The surface covered by this minibinder consists of a helix, a neighboring strand and the loops around them on RsgA, a small ribosomal subunit biogenesis GTPase from Bacillota.

Target sequence: MMEGIVVKAYGGFYYVLAGETEWECSLRGRFRHEKQQVLVGDRVELTPRHGRAGVVEKVLPRTNALVRPPVANVDQAVMVFALREPEPNPGLVDRFLIAASVNHIEPILCFNKSDLDGDTQLEFVARYGQLFRVLVTSAKTGDGLNELLQALQNRVSVFAGPSGVGKSTLLNALIPGLRLKTGTISDKTKRGKHTTRHVELISLPAGGLVVDTPGFSSLDLPDMKLEDLAGHFPEIAQLQGECYFTGCLHDQEPGCAVKKAVDSGAIQQSRYLQYLEFLNDLKERRRY

The 63-residue starting binder: MRAGDRPSYLSLRWRGRRYHFLIQRGRVLEVLRSEVPLSDEERRRVVREINEILERLVRRLRR

Backbone model:
Amino acid sequence: MMEGIVVKAYGGFYYVLAGETEWECSLRGRFRHEKQQVLVGDRVELTPRHGRAGVVEKVLPRTNALVRPPVANVDQAVMVFALREPEPNPGLVDRFLIAASVNHIEPILCFNKSDLDGDTQLEFVARYGQLFRVLVTSAKTGDGLNELLQALQNRVSVFAGPSGVGKSTLLNALIPGLRLKTGTISDKTKRGKHTTRHVELISLPAGGLVVDTPGFSSLDLPDMKLEDLAGHFPEIAQLQGECYFTGCLHDQEPGCAVKKAVDSGAIQQSRYLQYLEFLNDLKERRRY
Amino acid sequence: MRAGDRPSYLSLRWRGRRYHFLIQRGRVLEVLRSEVPLSDEERRRVVREINEILERLVRRLRR
């Protein structure tokens, strides 16, 4: 009996990667009887059978699960933004950071199209690098791709970001055969009576797994309680409990440790102003 | 745990040359590799210069 990770589901089978070997596994009948759902990303125990066939015996506990795409045990989200002029809207970047936080997924900020030279790239490192991991890449020149590959090693990663920022171009650069493999996988090889296509985890040659479908499709700020917003700004969250008033929303309350930190420069004013903008957005939703 | 708290790698083109840096909390710790070989003295100068730029930019973000 061995342990592996489910990397795809197709034609009624679950494909489990154990070491460097992919096993075509069936589920025991009790999985259907007990209605236990197996997701791509699940870690499982399997029993080998003939050839590379196997049986999934047990699904191990999950650390997280995304709904869209439906995948379990995602370690990090690579949030891709374009470095073209104009620069990315910081409000948009901050919305993706909150989306990752709400899903309990560690973000990596990847600013793509870095074939520009100069200080523009450094502004995003200065804005976010004290709080988050920042990468700067160019799919055109190959700059930063090795650093991205190193960030992906031994991790299950999802890509996210707005349309047109080069997500697919980066993925194709990281996995040279990705489009060819996707284009040559046809219904004729595994099509059965019950054909279900889930998302797929793609193995990187240097190690790590990447979800083949982008995450975090909505640009809207996730709905939440007003008091929960501060927890999604790490620099604000670390000051919780230090305000004079219990339940401080870090807005107009006297004795606010967050406002003191902004005044001293320990919290960037631009991030605090973004927090206030989101707080007001949430207040307006609740009045409707 | 925040990813920005751990040392990580950053590649960028700066003043016509590609650099691979070790970076932590928005500050460059060292030049790991460069397009053109650098002496130890040159490596330290690059680190100092780029951190001075980053510090200036951080101050502008304070207001």

All structures and binding outcomes here come from computation, not measurement. Each variant is compared with the parent, the best design up to that point, and mutations are always in the binder.

Q: What happens on changing aspartate 5 to leucine, tryptophan 14 to asparagine and leucine 57 to threonine?

A: The variant is predicted to diminish binding. The parent's helical Leu57 rests against target Leu122, Glu123 and Ala126, which a small, polar threonine may cover poorly. The variant cannot be placed reliably, so its contacts are unknown.

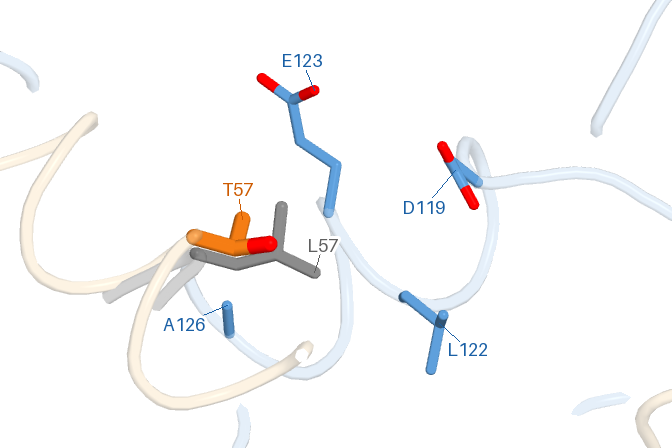
Leucine 57 to threonine near target Leu122, Glu123 and Ala126, with the old side chain gray, the new orange and target residues blue. Only one of the repeated predictions is pictured each time, with dashes for its possible hydrogen bonds; the text goes by what most predictions agree on, which may be fewer bonds.

Q: What about arginine 13 to valine, leucine 54 to valine and arginine 62 to valine?

A: These are expected to hurt greatly, and no dependable pose emerges. Valine cannot make Arg13's salt bridge to target Asp143, and it generally suits helical sites like 54 and 62 poorly. Any of the three could contribute.

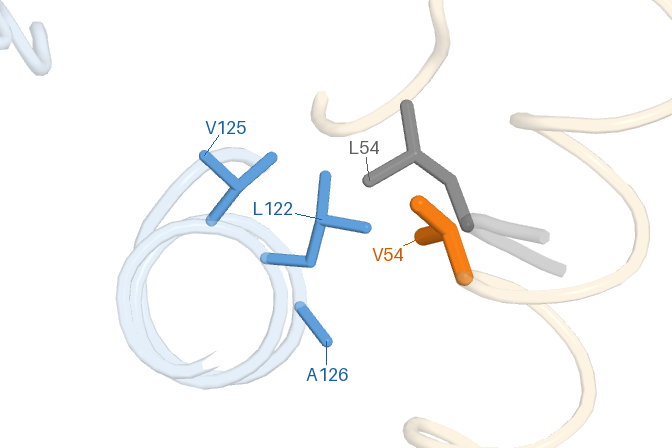
Leucine 54 to valine beside target Leu122, Val125 and Ala126.

Q: How do glycine 4 to glutamine, serine 11 to arginine and arginine 15 to tyrosine fare?

A: The calculation strongly disfavors them. In the parent's first strand, Ser11 lies against target Glu147. Arginine might crowd that spot despite its complementary charge, but the variant's placement is too uncertain to tell.

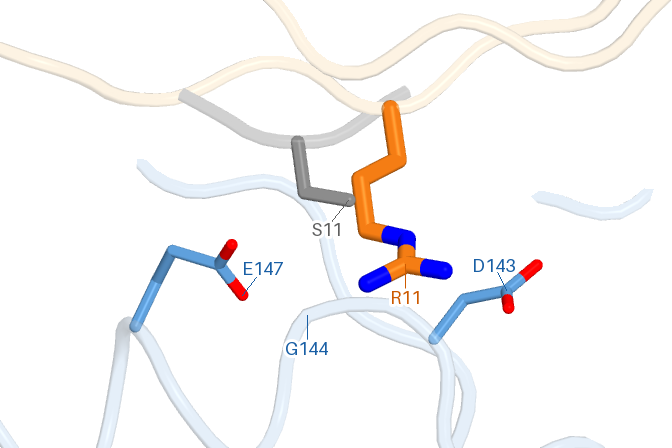
Serine 11 to arginine near target Asp143, Gly144 and Glu147.

Q: What does arginine 25 to tyrosine do?

A: This loop mutation is predicted to be harmful. Binder Arg25 only grazes target Gly129 and Gln130, and the variant has no settled pose, so contacts do not explain the result.

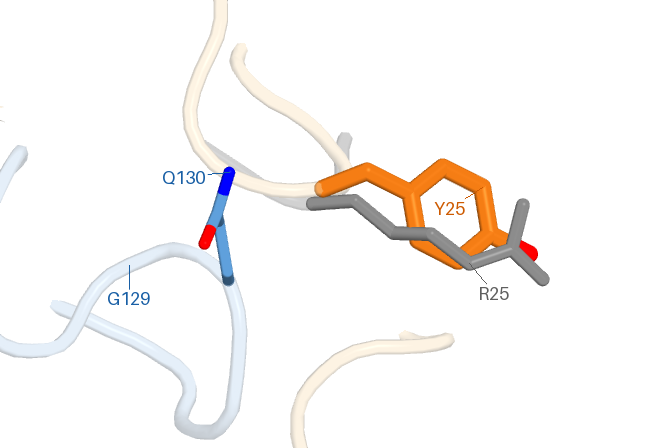
Arginine 25 to tyrosine beside target Gly129 and Gln130.

Q: And histidine 20 to arginine with glycine 26 to leucine?

A: The pair is predicted to diminish binding sharply. The parent's His20 hydrogen-bonds to target Glu147, and its Gly26 shares a backbone hydrogen bond with target Gly129. The loop at 26 may need glycine's flexibility, though neither mutation is isolated and the new contacts are unresolved.

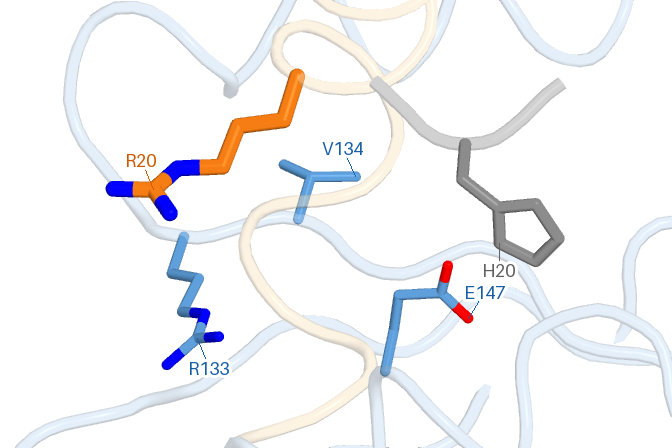
Histidine 20 to arginine, laid onto the parent's pose, near target Arg133, Val134 and Glu147.

Q: What follows from methionine 1 to lysine, arginine 15 to glutamine and isoleucine 53 to glutamate?

A: Together they are expected to hurt. Helical Ile53 covers target Leu122 in the parent, and a charge plausibly suits that greasy patch badly. There is no trustworthy pose to check this against.

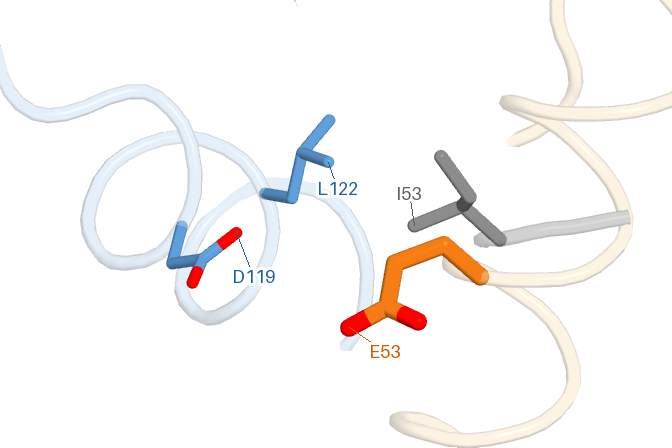
Isoleucine 53 to glutamate near target Asp119 and Leu122.

Q: How about alanine 3 to valine, isoleucine 23 to arginine and leucine 61 to methionine?

A: This variant is disfavored by the calculation, and its position is unclear. The parent's Ile23 brushes target Val125, while its Leu61 meets target Ala126, Arg127 and Gln268. Added charge or a floppier side chain could unsettle this packing.

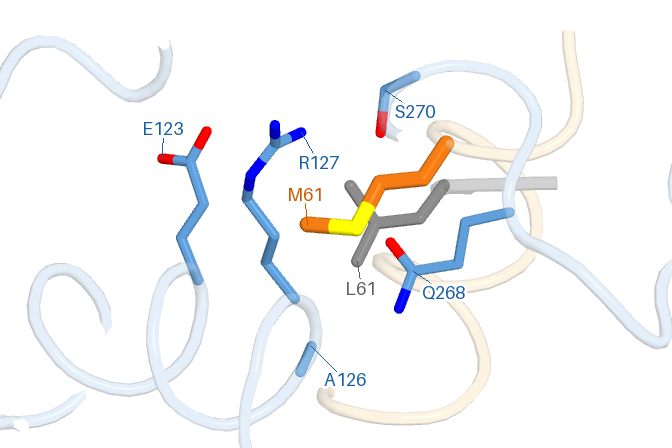
Leucine 61 to methionine near target Ala126, Arg127 and Gln268.

Q: What does leucine 54 to valine do alone?

A: It is predicted to be harmful, though less so than the triple mutation containing it. Binder Leu54 spans target Leu122, Val125 and Ala126. No firm pose results, but valine probably reaches less far and supports the helix less well.

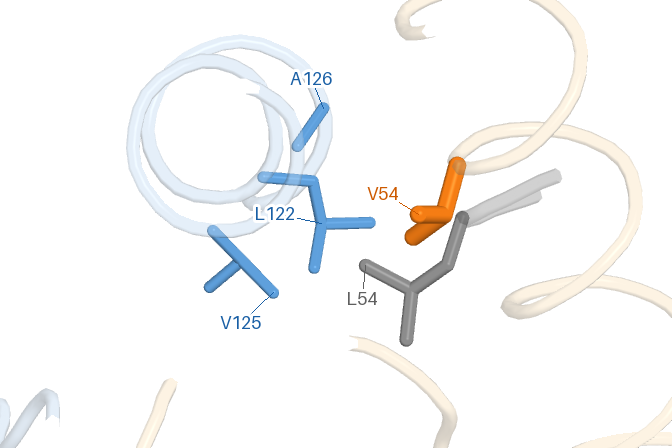
Leucine 54 to valine with target Leu122, Val125 and Ala126.

Q: What comes of alanine 3 to glycine, isoleucine 53 to valine and arginine 63 to lysine?

A: They are predicted to be harmless but bring no gain, so the parent stays. Binder Val53 still covers target Leu122. Position 3 loses its backbone hydrogen bond to target Glu106, as does binder Gly16 to target Asp117, while binder Gly4 gains one to target Leu131, perhaps compensating.

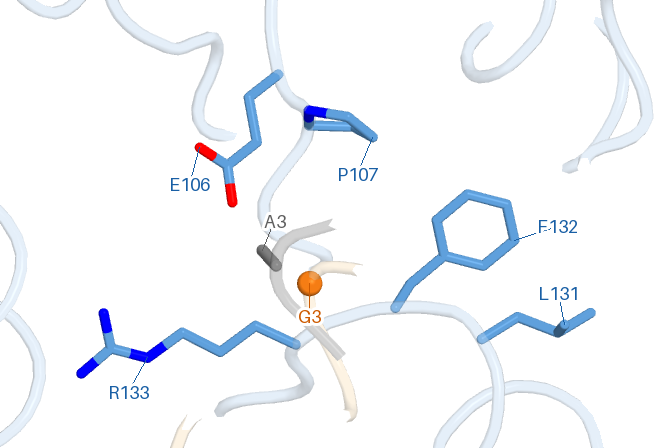
Alanine 3 to glycine near target Glu106, Leu131 and Phe132.

Q: What is the effect of glycine 4 to alanine with leucine 12 to methionine?

A: The pair is predicted to boost binding and becomes the parent. Both positions previously skimmed the surface. Now loop residue Ala4 nestles against target Gln130, Leu131 and Phe132, and strand residue Met12 against target Gln121 and Leu122. Fuller packing may explain the gain, though nearby contacts also shift and neither mutation can be credited alone.

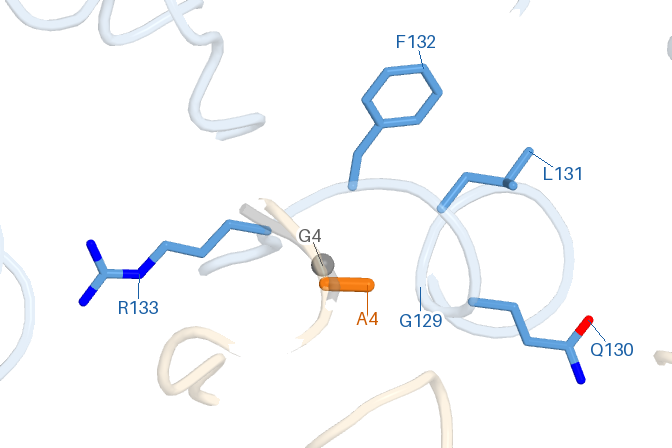
Glycine 4 to alanine beside target Gln130, Leu131 and Phe132.

Q: How do arginine 6 to tryptophan and tyrosine 9 to asparagine compare?

A: They are expected to hurt. Binder position 6 sheds a charge near target Arg133 and Arg155 but loses its salt bridge to target Glu106. Binder Asn9 hydrogen-bonds to target Glu147, yet lacks tyrosine's backbone bonds to target Val134 and Val136 and its contact with Leu135. Weaker strand pairing is a likely cost.

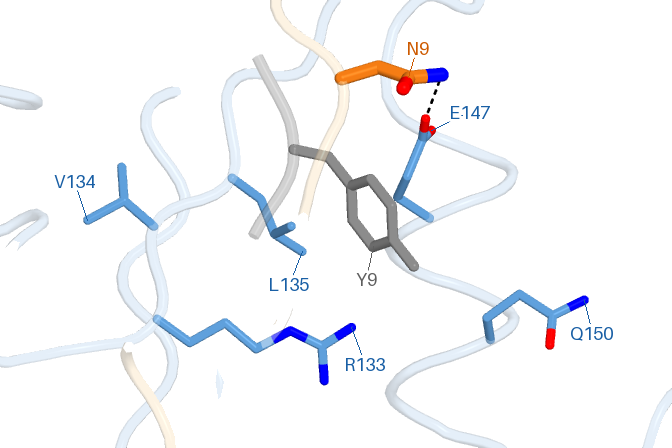
Tyrosine 9 to asparagine near target Val134, Leu135 and Glu147.

Q: What about methionine 12 to threonine with valine 58 to threonine?

A: The calculation heavily disfavors this variant. Binder Thr12 trades packing against target Gln121 and Leu122 for a hydrogen bond to Gln121, and helical Thr58 hardly reaches target Ala126, which valine covered. The polar bond apparently cannot repay the lost packing.

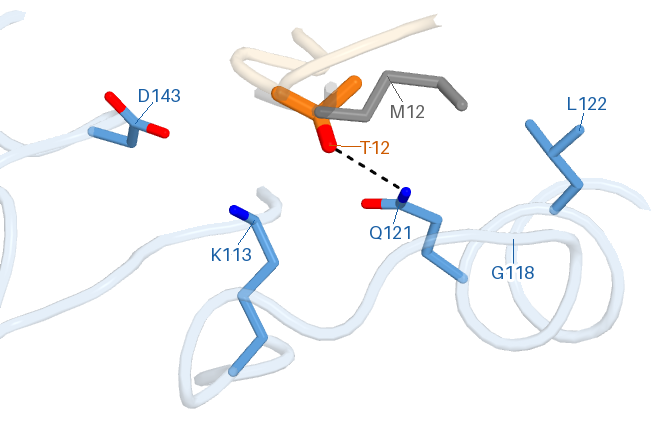
Methionine 12 to threonine beside target Gln121 and Leu122.

Q: What does serine 11 to alanine do?

A: It is predicted to boost binding greatly and is carried forward. Serine made only glancing contacts in the parent, whereas alanine fits against target Leu116 and Asp143 and forms a backbone hydrogen bond with target Val136. Removing the hydroxyl may let the strands close together. Binder His20 also gains a hydrogen bond to target Asp143.

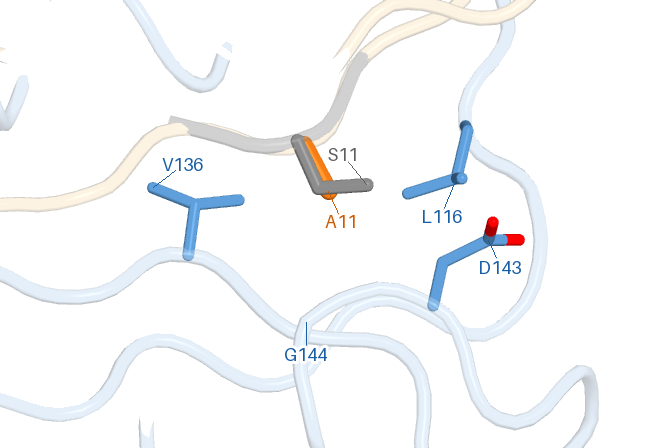
Serine 11 to alanine among target Leu116, Val136 and Asp143.

Q: And arginine 25 to lysine with leucine 57 to alanine?

A: These are predicted to be very harmful. Binder position 25 stays peripheral, but Ala57 loses target Leu122 and Glu123 and scarcely meets Ala126, making the shortened helix side chain the likelier cause. Binder Ala11 also slips off target Leu116.

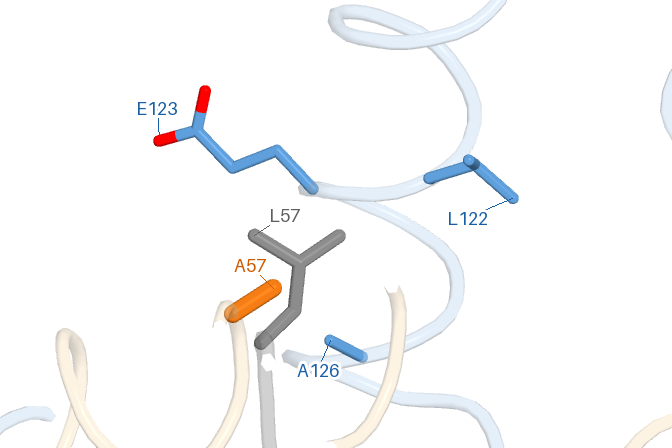
Leucine 57 to alanine near target Leu122, Glu123 and Ala126.

Q: How does arginine 13 to lysine fare?

A: The calculation is indifferent, and the parent keeps arginine. Either residue bonds to the backbone of target Leu116 and forms a salt bridge with target Asp117, so both long, positive side chains seem to serve.

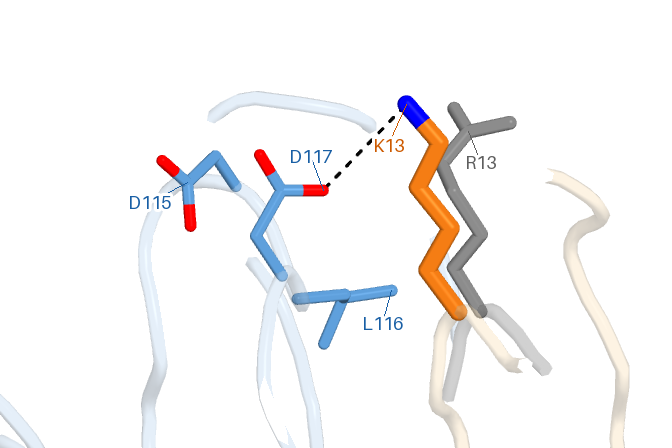
Arginine 13 to lysine beside target Leu116 and Asp117.

Q: What results from alanine 3 to asparagine, histidine 20 to serine and arginine 63 to histidine?

A: The set is expected to help, and all three enter the parent. Where alanine made little contact, binder Asn3 hydrogen-bonds to target Glu106 and the backbones of target Pro107 and Arg133. Binder Leu61 adds a backbone bond to target Gln269, while His63 stays marginal. These gains may outweigh position 20's lost bond to target Asp143, though no mutation is tested separately.

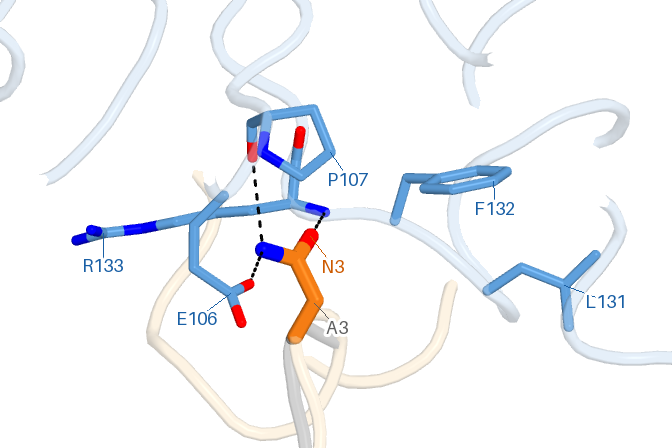
Alanine 3 to asparagine among target Glu106, Pro107 and Arg133.

Q: What happens with serine 8 to arginine?

A: It is predicted to diminish binding severely. Binder Ser8 hydrogen-bonds to the backbone of target Val134, whereas arginine lies against the similarly charged target Arg133. Binder Asn3 also loses its bonds to the target backbone, suggesting that repulsion disturbs the adjoining loop.

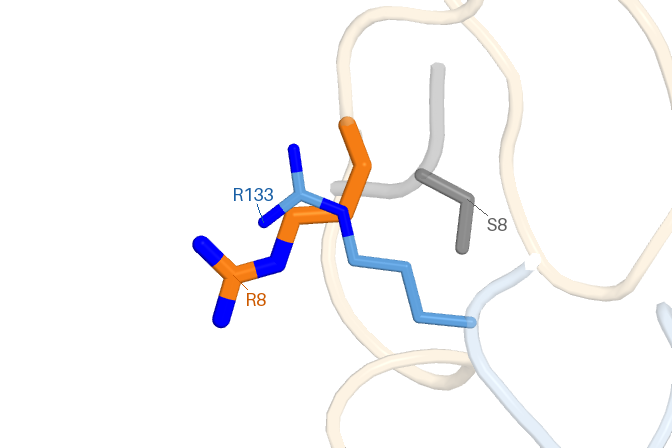
Serine 8 to arginine near target Arg133, with the parent laid onto the variant's pose.

The best design overall carries alanine 3 to asparagine, glycine 4 to alanine, serine 11 to alanine, leucine 12 to methionine, histidine 20 to serine and arginine 63 to histidine. The calculation strongly favors it over the start and models its interface with confidence.

Its sequence: MRNADRPSYLAMRWRGRRYSFLIQRGRVLEVLRSEVPLSDEERRRVVREINEILERLVRRLRH

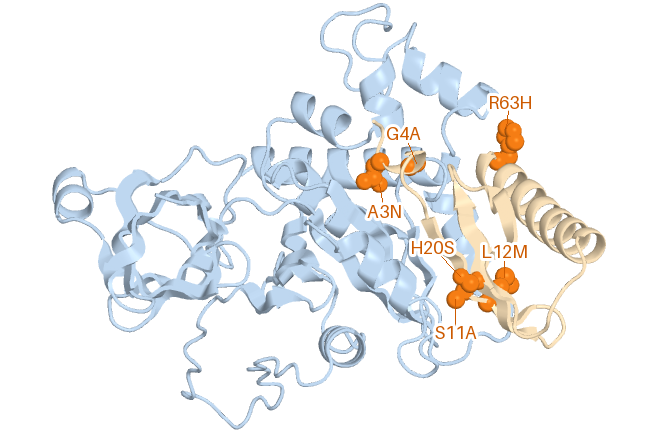
The final complex, with the target pale blue, the binder pale orange and side chains that differ from the start as orange spheres.

Against this target, the predictions favor a binder strand paired with target Val134 and Val136. That strand does best with a small hydrogen-bonding serine at 8, tyrosine at 9, compact alanine at 11, long nonpolar methionine at 12 and a positive residue at 13. Ahead of it, the favored loop offers hydrogen bonds from Asn3 and packing from Ala4.

They also favor a hydrophobic helix face over target Leu122, Val125 and Ala126, built around binder Leu54, Leu57, Val58 and Leu61, with isoleucine or valine at 53. They argue against arginine at 8, tyrosine at 25 and valine at 54 and, less directly because other mutations came along, against small or polar replacements at 9, 12, 57 and 58.